# Nanobody design against a Spirochaetota helix-turn-helix domain protein

Target, a helix-turn-helix domain protein from Spirochaetota: MNRIVHEQSRLKILVHLSAAEAVSFPELKEALGMTAGNLSIQLKTLEENGYIESEKSFVDNKPRTNLRITEAGRDALVEYLEEMEALLASLKKGNGGRS

Starting nanobody, numbered sequentially along the chain: QVQLVETGGGLVQAGGSLRLSCVASGGVGRIDAMGWFRQAPGKERDFVAGIIIDSGNTYYQDSVKGRFTISRDNAKNTVYLQMNSLKPEDTAVYYCKADLTTGNPYEVIDPVWGRGTLVTVSS

Every structure and effect reported here was computed from a predicted complex, and none was measured.

## CDR1 and CDR3

Candidate 1 changed binder Ala33 to Met in CDR1, and predicted affinity fell as a result. Neither it nor the starting nanobody had a reliable placement on the target, so no contact could explain the loss. The start remained the working design.

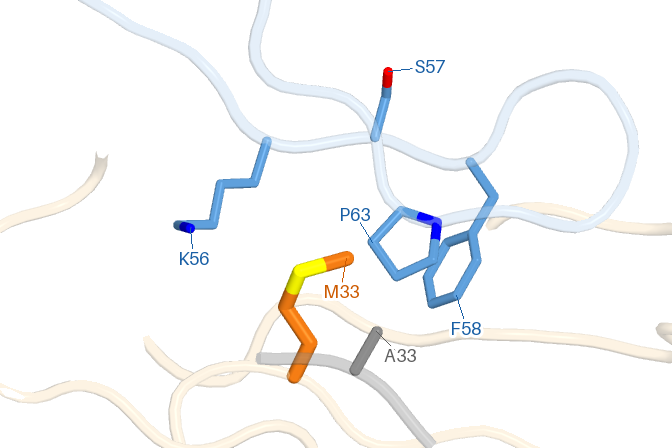
Binder Ala33 to Met near target Lys56, Ser57, Phe58 and Pro63, with the old side chain gray, the new one orange and target residues blue. These views use one predicted model apiece and draw its polar contacts as dashes; a bond that most other predictions lack is treated as absent in the text.

Candidate 2 changed Tyr106 to Phe in CDR3, which made the binder stick less tightly in the model. The ring stayed and only its hydroxyl went, but with both placements uncertain, the role of that group could not be seen. The change was dropped.

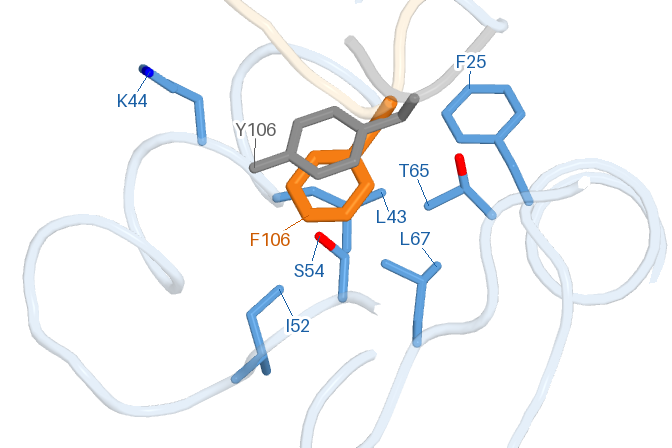
Binder Tyr106 to Phe, with target Phe25, Leu43, Lys44, Thr65 and Leu67.

Candidate 3 combined Asp99 to Met with Tyr106 to Leu, and predicted target engagement was reduced. CDR3 gave up a charge and an aromatic ring for two flexible hydrophobic side chains. There was still no dependable pose to interpret, and neither change was kept.

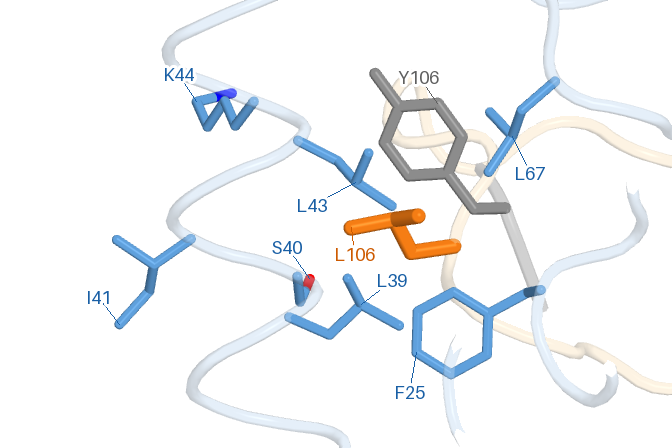
Binder Tyr106 to Leu, with target Phe25, Ser40, Leu43, Lys44 and Leu67.

## CDR2 and CDR3 along the target's strands and helices

Candidate 4 paired Tyr59 to Phe in CDR2 with Pro111 to Glu in CDR3, rendering the modelled binder stickier. A credible pose emerged, in which Phe59 lay against target Ser57 and Phe58, a strand surface suited to a nonpolar ring. Glu111 made no lasting contact, though replacing proline could have altered the loop's shape. The credit could not be divided, and both changes entered the working design.

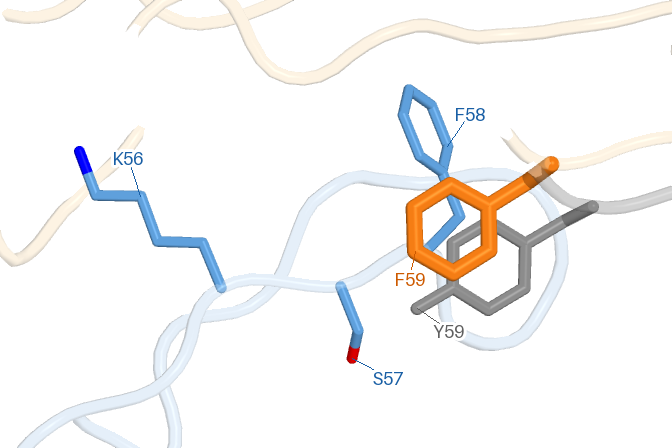
Binder Tyr59 to Phe, with target Lys56, Ser57 and Phe58.

Candidate 5 changed Asn104 to Gln and Tyr106 to Leu, and much predicted affinity was lost. In the working design, Asn104 only grazed target Phe25, Ala36 and Ser40. Tyr106 nestled among target Phe25, Ser40, Leu43, Ser54, Thr65 and Leu67, hydrogen bonding to Glu47 and the Lys44 backbone. Leucine has neither the flat ring nor the hydroxyl, which may explain why the pose became uncertain, although Gln104 could have contributed. Both were discarded.

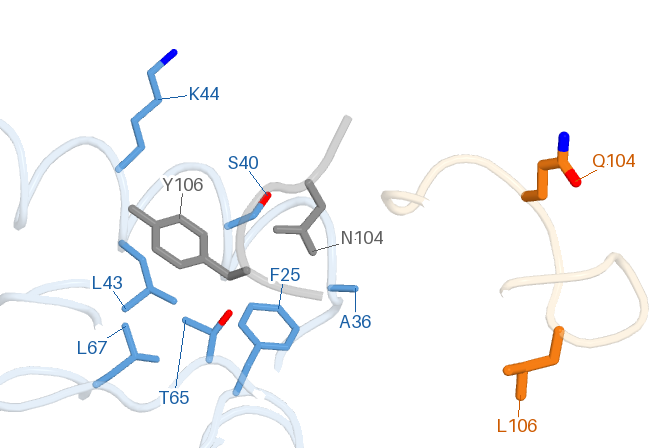
Binder Tyr106 to Leu and Asn104 to Gln laid onto the earlier pose, with target Phe25, Ala36, Ser40, Leu43 and Lys44.

Candidate 6, Gly50 to Leu in CDR2, was predicted to stick less tightly. Glycine had just brushed target Phe58, and with leucine the binder had no clear placement. The side chain may have been too large for the space beside that ring, and Gly50 stayed.

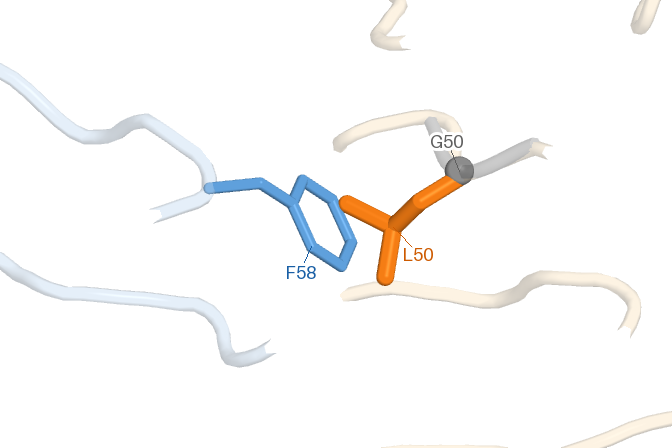
Binder Gly50 to Leu laid onto the earlier pose, with target Phe58.

Candidate 7 joined Tyr106 to Lys with Glu107 to Met, and computed engagement fell far below that of the working design. Both original residues had rested on target Phe25, and the variant had no trustworthy pose. A flexible, charged lysine was probably a poor fit for the partly hydrophobic tyrosine site, though the effect of Met107 could not be separated. Neither was kept.

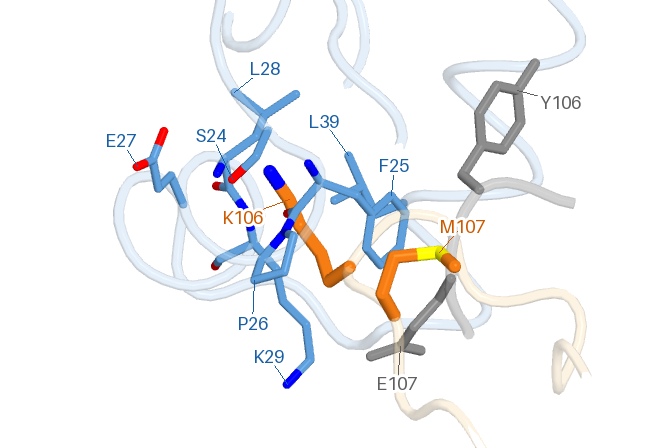
Binder Tyr106 to Lys and Glu107 to Met laid onto the earlier pose, with target Phe25, Pro26, Glu27 and Lys29.

In candidate 8, Asp32 to Lys in CDR1 and Asn104 to Arg in CDR3 left the binder far less sticky in the prediction. Asp32 had lain against target Lys56 and formed a salt bridge with it, so reversing the charge plausibly turned attraction into repulsion. Arg104 also added bulk and positive charge near the target's helices. The pose was no longer reliable, and both changes were rejected.

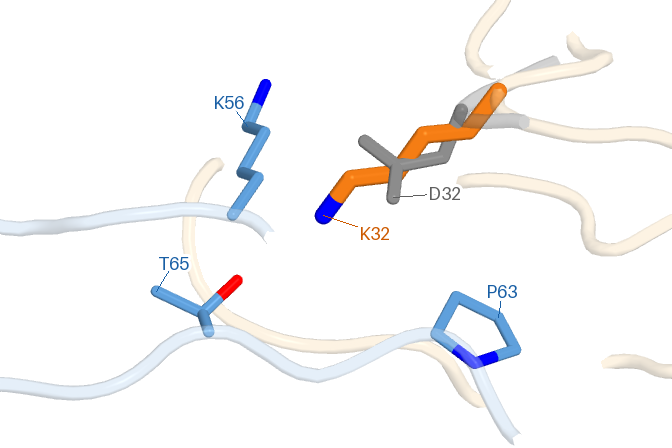
Binder Asp32 to Lys, with target Lys56, Pro63 and Thr65.

## CDR2 beside target Phe58

Candidate 9 changed Ile51 to Phe, at a cost in predicted affinity. Isoleucine had made only glancing contact with target Phe58, and the variant lacked a settled pose. This position usually points into a nanobody's core, so the larger ring may have disturbed CDR2. Ile51 was retained.

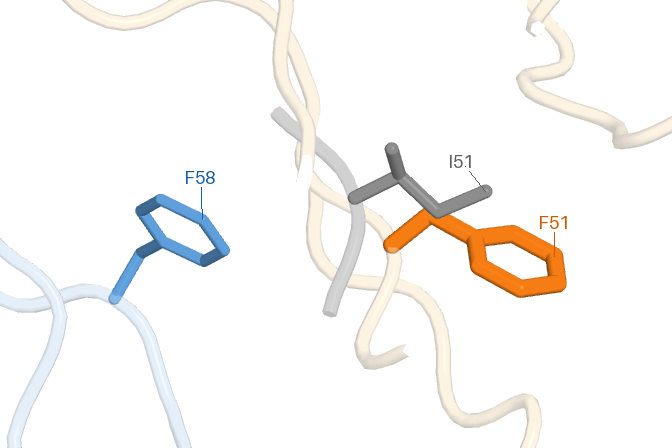
Binder Ile51 to Phe, with target Phe58.

Candidate 10, Gly50 to Thr, made the modelled binder hold on more tightly. Threonine packed against target Phe58 where glycine had hardly reached it, suggesting room for a compact side chain but not for leucine. The gain came despite three lost packing contacts: binder Asp32 with target Lys56, binder Ala33 with target Phe58, and binder Phe47 with target Asn61. Thr50 joined the working design.

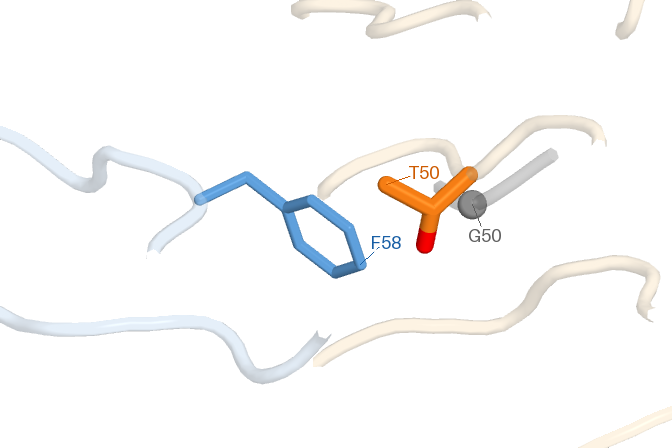
Binder Gly50 to Thr, with target Phe58.

## CDR3 and its neighbouring loops

Candidate 11 combined Ala33 to Ile with Tyr106 to Lys, and predicted engagement was sharply reduced. Ala33 had sat against target Pro63, where a branched side chain might be crowded. Tyr106 had hydrogen bonded to target Glu47 and the backbones of Leu43 and Lys44, with a further bond from its own backbone to Thr65. As in candidate 7, a variant carrying Lys106 had no convincing pose, and both changes were dropped.

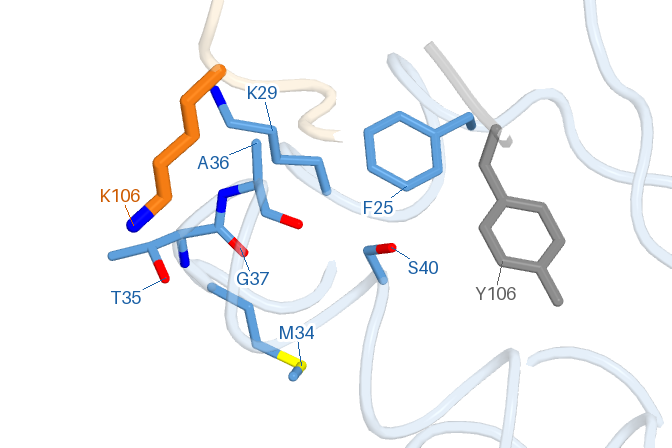
Binder Tyr106 to Lys laid onto the earlier pose, with target Phe25, Lys29, Ala36 and Ser40.

Candidate 12 changed Thr101 to Ile and Thr102 to Asp, making the binder far stickier in the model. Neither CDR3 position touched the target consistently, before or after. New packing appeared elsewhere: binder Ile52 on target Pro63, binder Asn104 on target Ser40, and binder Tyr106 on target Ser54. The pair may have favored a loop shape that seated these residues better, but direct contacts did not explain the gain. Both were carried into the working design.

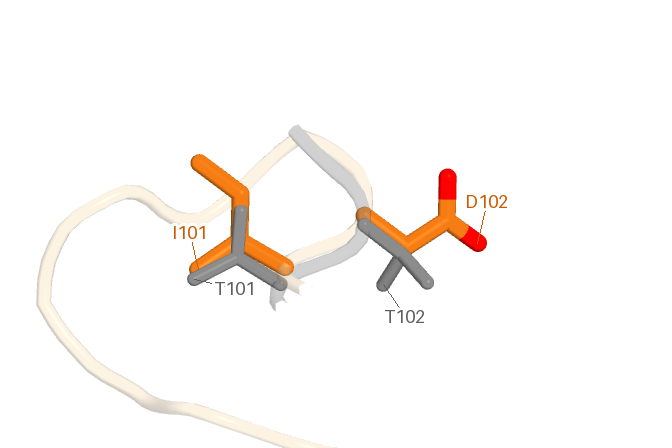
Binder Thr101 to Ile and Thr102 to Asp, with no target residue close enough to draw.

With Ile52 to Asp in CDR2 and Tyr106 to Thr, candidate 13 lost a great deal of predicted affinity. Binder Ile52 had offered a nonpolar surface to target Lys56 and Pro63, which aspartate would supply poorly despite its complementary charge to the lysine. Threonine kept a hydroxyl at 106 but was presumably too short to reach the tyrosine's partners. The placement became doubtful, and neither change survived.

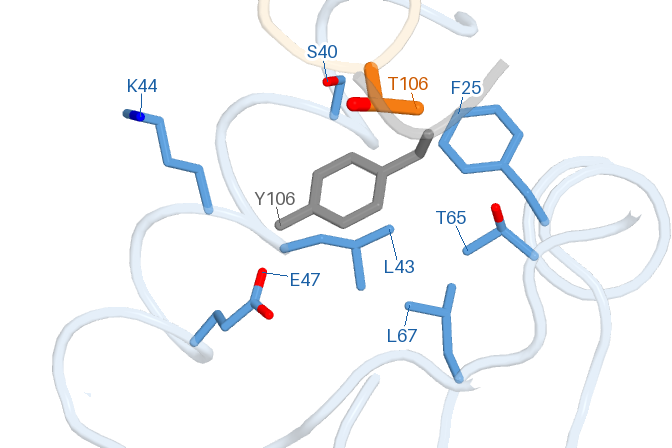
Binder Tyr106 to Thr, with target Phe25, Leu43, Lys44, Glu47 and Thr65.

Candidate 14, Tyr106 to Leu with Val108 to Ile, was expected to stick far less tightly. Val108 had packed on target Pro63, and isoleucine added just one carbon there. Losing the tyrosine's extensive contacts seemed the likelier reason that no firm pose remained, though the changes were not separated. Both were set aside.

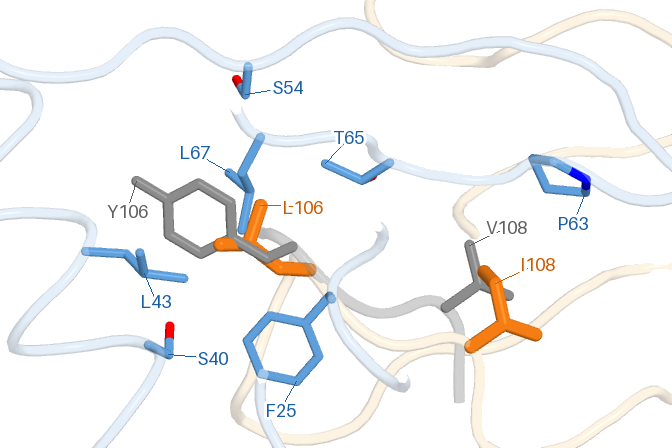
Binder Tyr106 to Leu and Val108 to Ile, with target Phe25, Leu43, Pro63, Thr65 and Leu67.

## CDR2 and CDR3 near target Phe58 and Ser40

Candidate 15 reverted Phe59 to Tyr and Ile101 to Thr, and computed engagement declined. Tyr59 packed on target Ser57 and Phe58 as phenylalanine had, Thr101 likewise had no regular target contact, and binder Asp32 even regained its packing on target Lys56. The contacts did not account for the loss, and the working design kept Phe59 and Ile101.

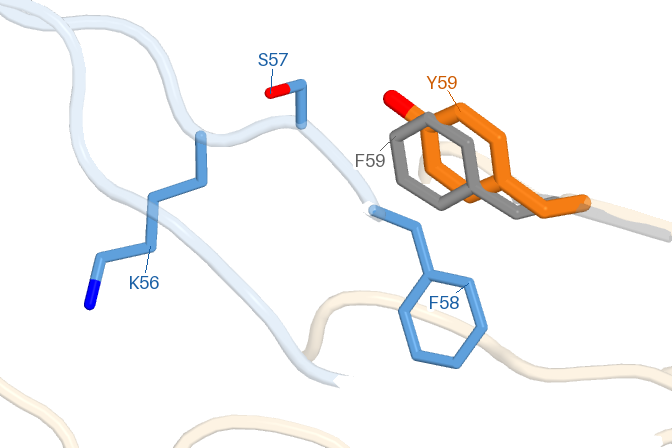
Binder Phe59 to Tyr, with target Lys56, Ser57 and Phe58.

Candidate 16 paired Thr50 to Ala with Asn104 to Gln, rendering the binder much less sticky in the prediction. Ala50 still touched target Phe58, Gln104 kept the packing on target Ser40 and added a hydrogen bond to it, and binder Glu107 gained a salt bridge with target Lys29. However, Tyr106 lost its packing on target Ser54 and Thr65. A shift in the tyrosine's seating may have outweighed the new polar bonds, and neither change was adopted.

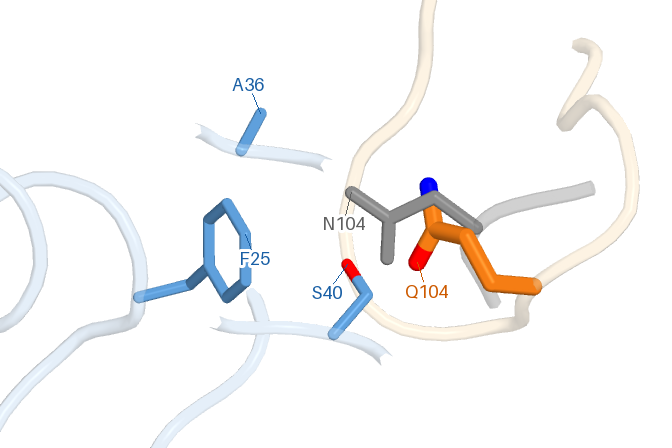
Binder Asn104 to Gln, with target Phe25, Ala36 and Ser40.

## What the target wants from a binder

The best design was candidate 12, which had a confidently modelled interface and far better predicted binding than the start. It carried Gly50 to Thr, Tyr59 to Phe, Thr101 to Ile, Thr102 to Asp and Pro111 to Glu.

Final sequence: QVQLVETGGGLVQAGGSLRLSCVASGGVGRIDAMGWFRQAPGKERDFVATIIIDSGNTFYQDSVKGRFTISRDNAKNTVYLQMNSLKPEDTAVYYCKADLIDGNPYEVIDEVWGRGTLVTVSS

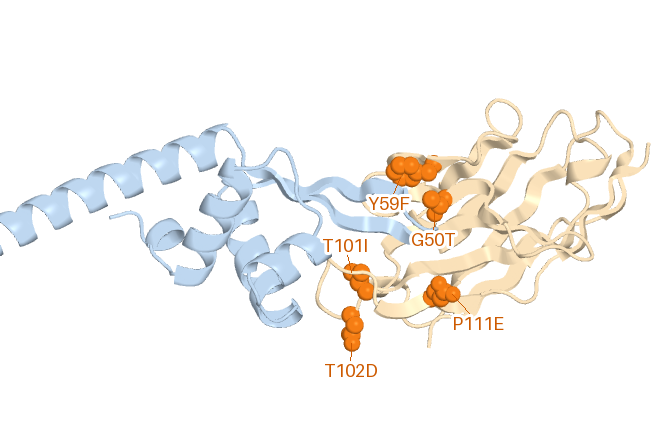
The whole final complex, with the target pale blue, the binder pale orange and side chains that differ from the start as orange spheres.

The predictions favored tyrosine at binder position 106, where a ring and hydroxyl could combine packing and hydrogen bonding between the target's helices and strands. Every candidate that replaced it fared worse, although only phenylalanine was tried alone. Beside it, binder Asn104 rested on target Ser40 and binder Glu107 on target Phe25.

Around target Phe58, they favored compact Thr50 and aromatic Phe59 on the binder, supported by framework Phe47. Target Pro63 was surrounded by binder Ala33, Ile52, Asp99 and Val108. Target Lys56 took a salt bridge from binder Asp32 and a hydrogen bond from the backbone of binder Pro105, while binder Phe37 and Lys97 met the target's loop at Asn61. Ile101, Asp102 and Glu111 arrived in beneficial pairs of changes without steady target contacts of their own.

The predictions argued against replacing Tyr106 and against the bulkier residues tried at binder positions 33, 50 and 51, namely Met, Leu and Phe respectively. On evidence from paired changes only, they also disfavored a positive charge at 32, an acid at 52 and longer side chains at 104.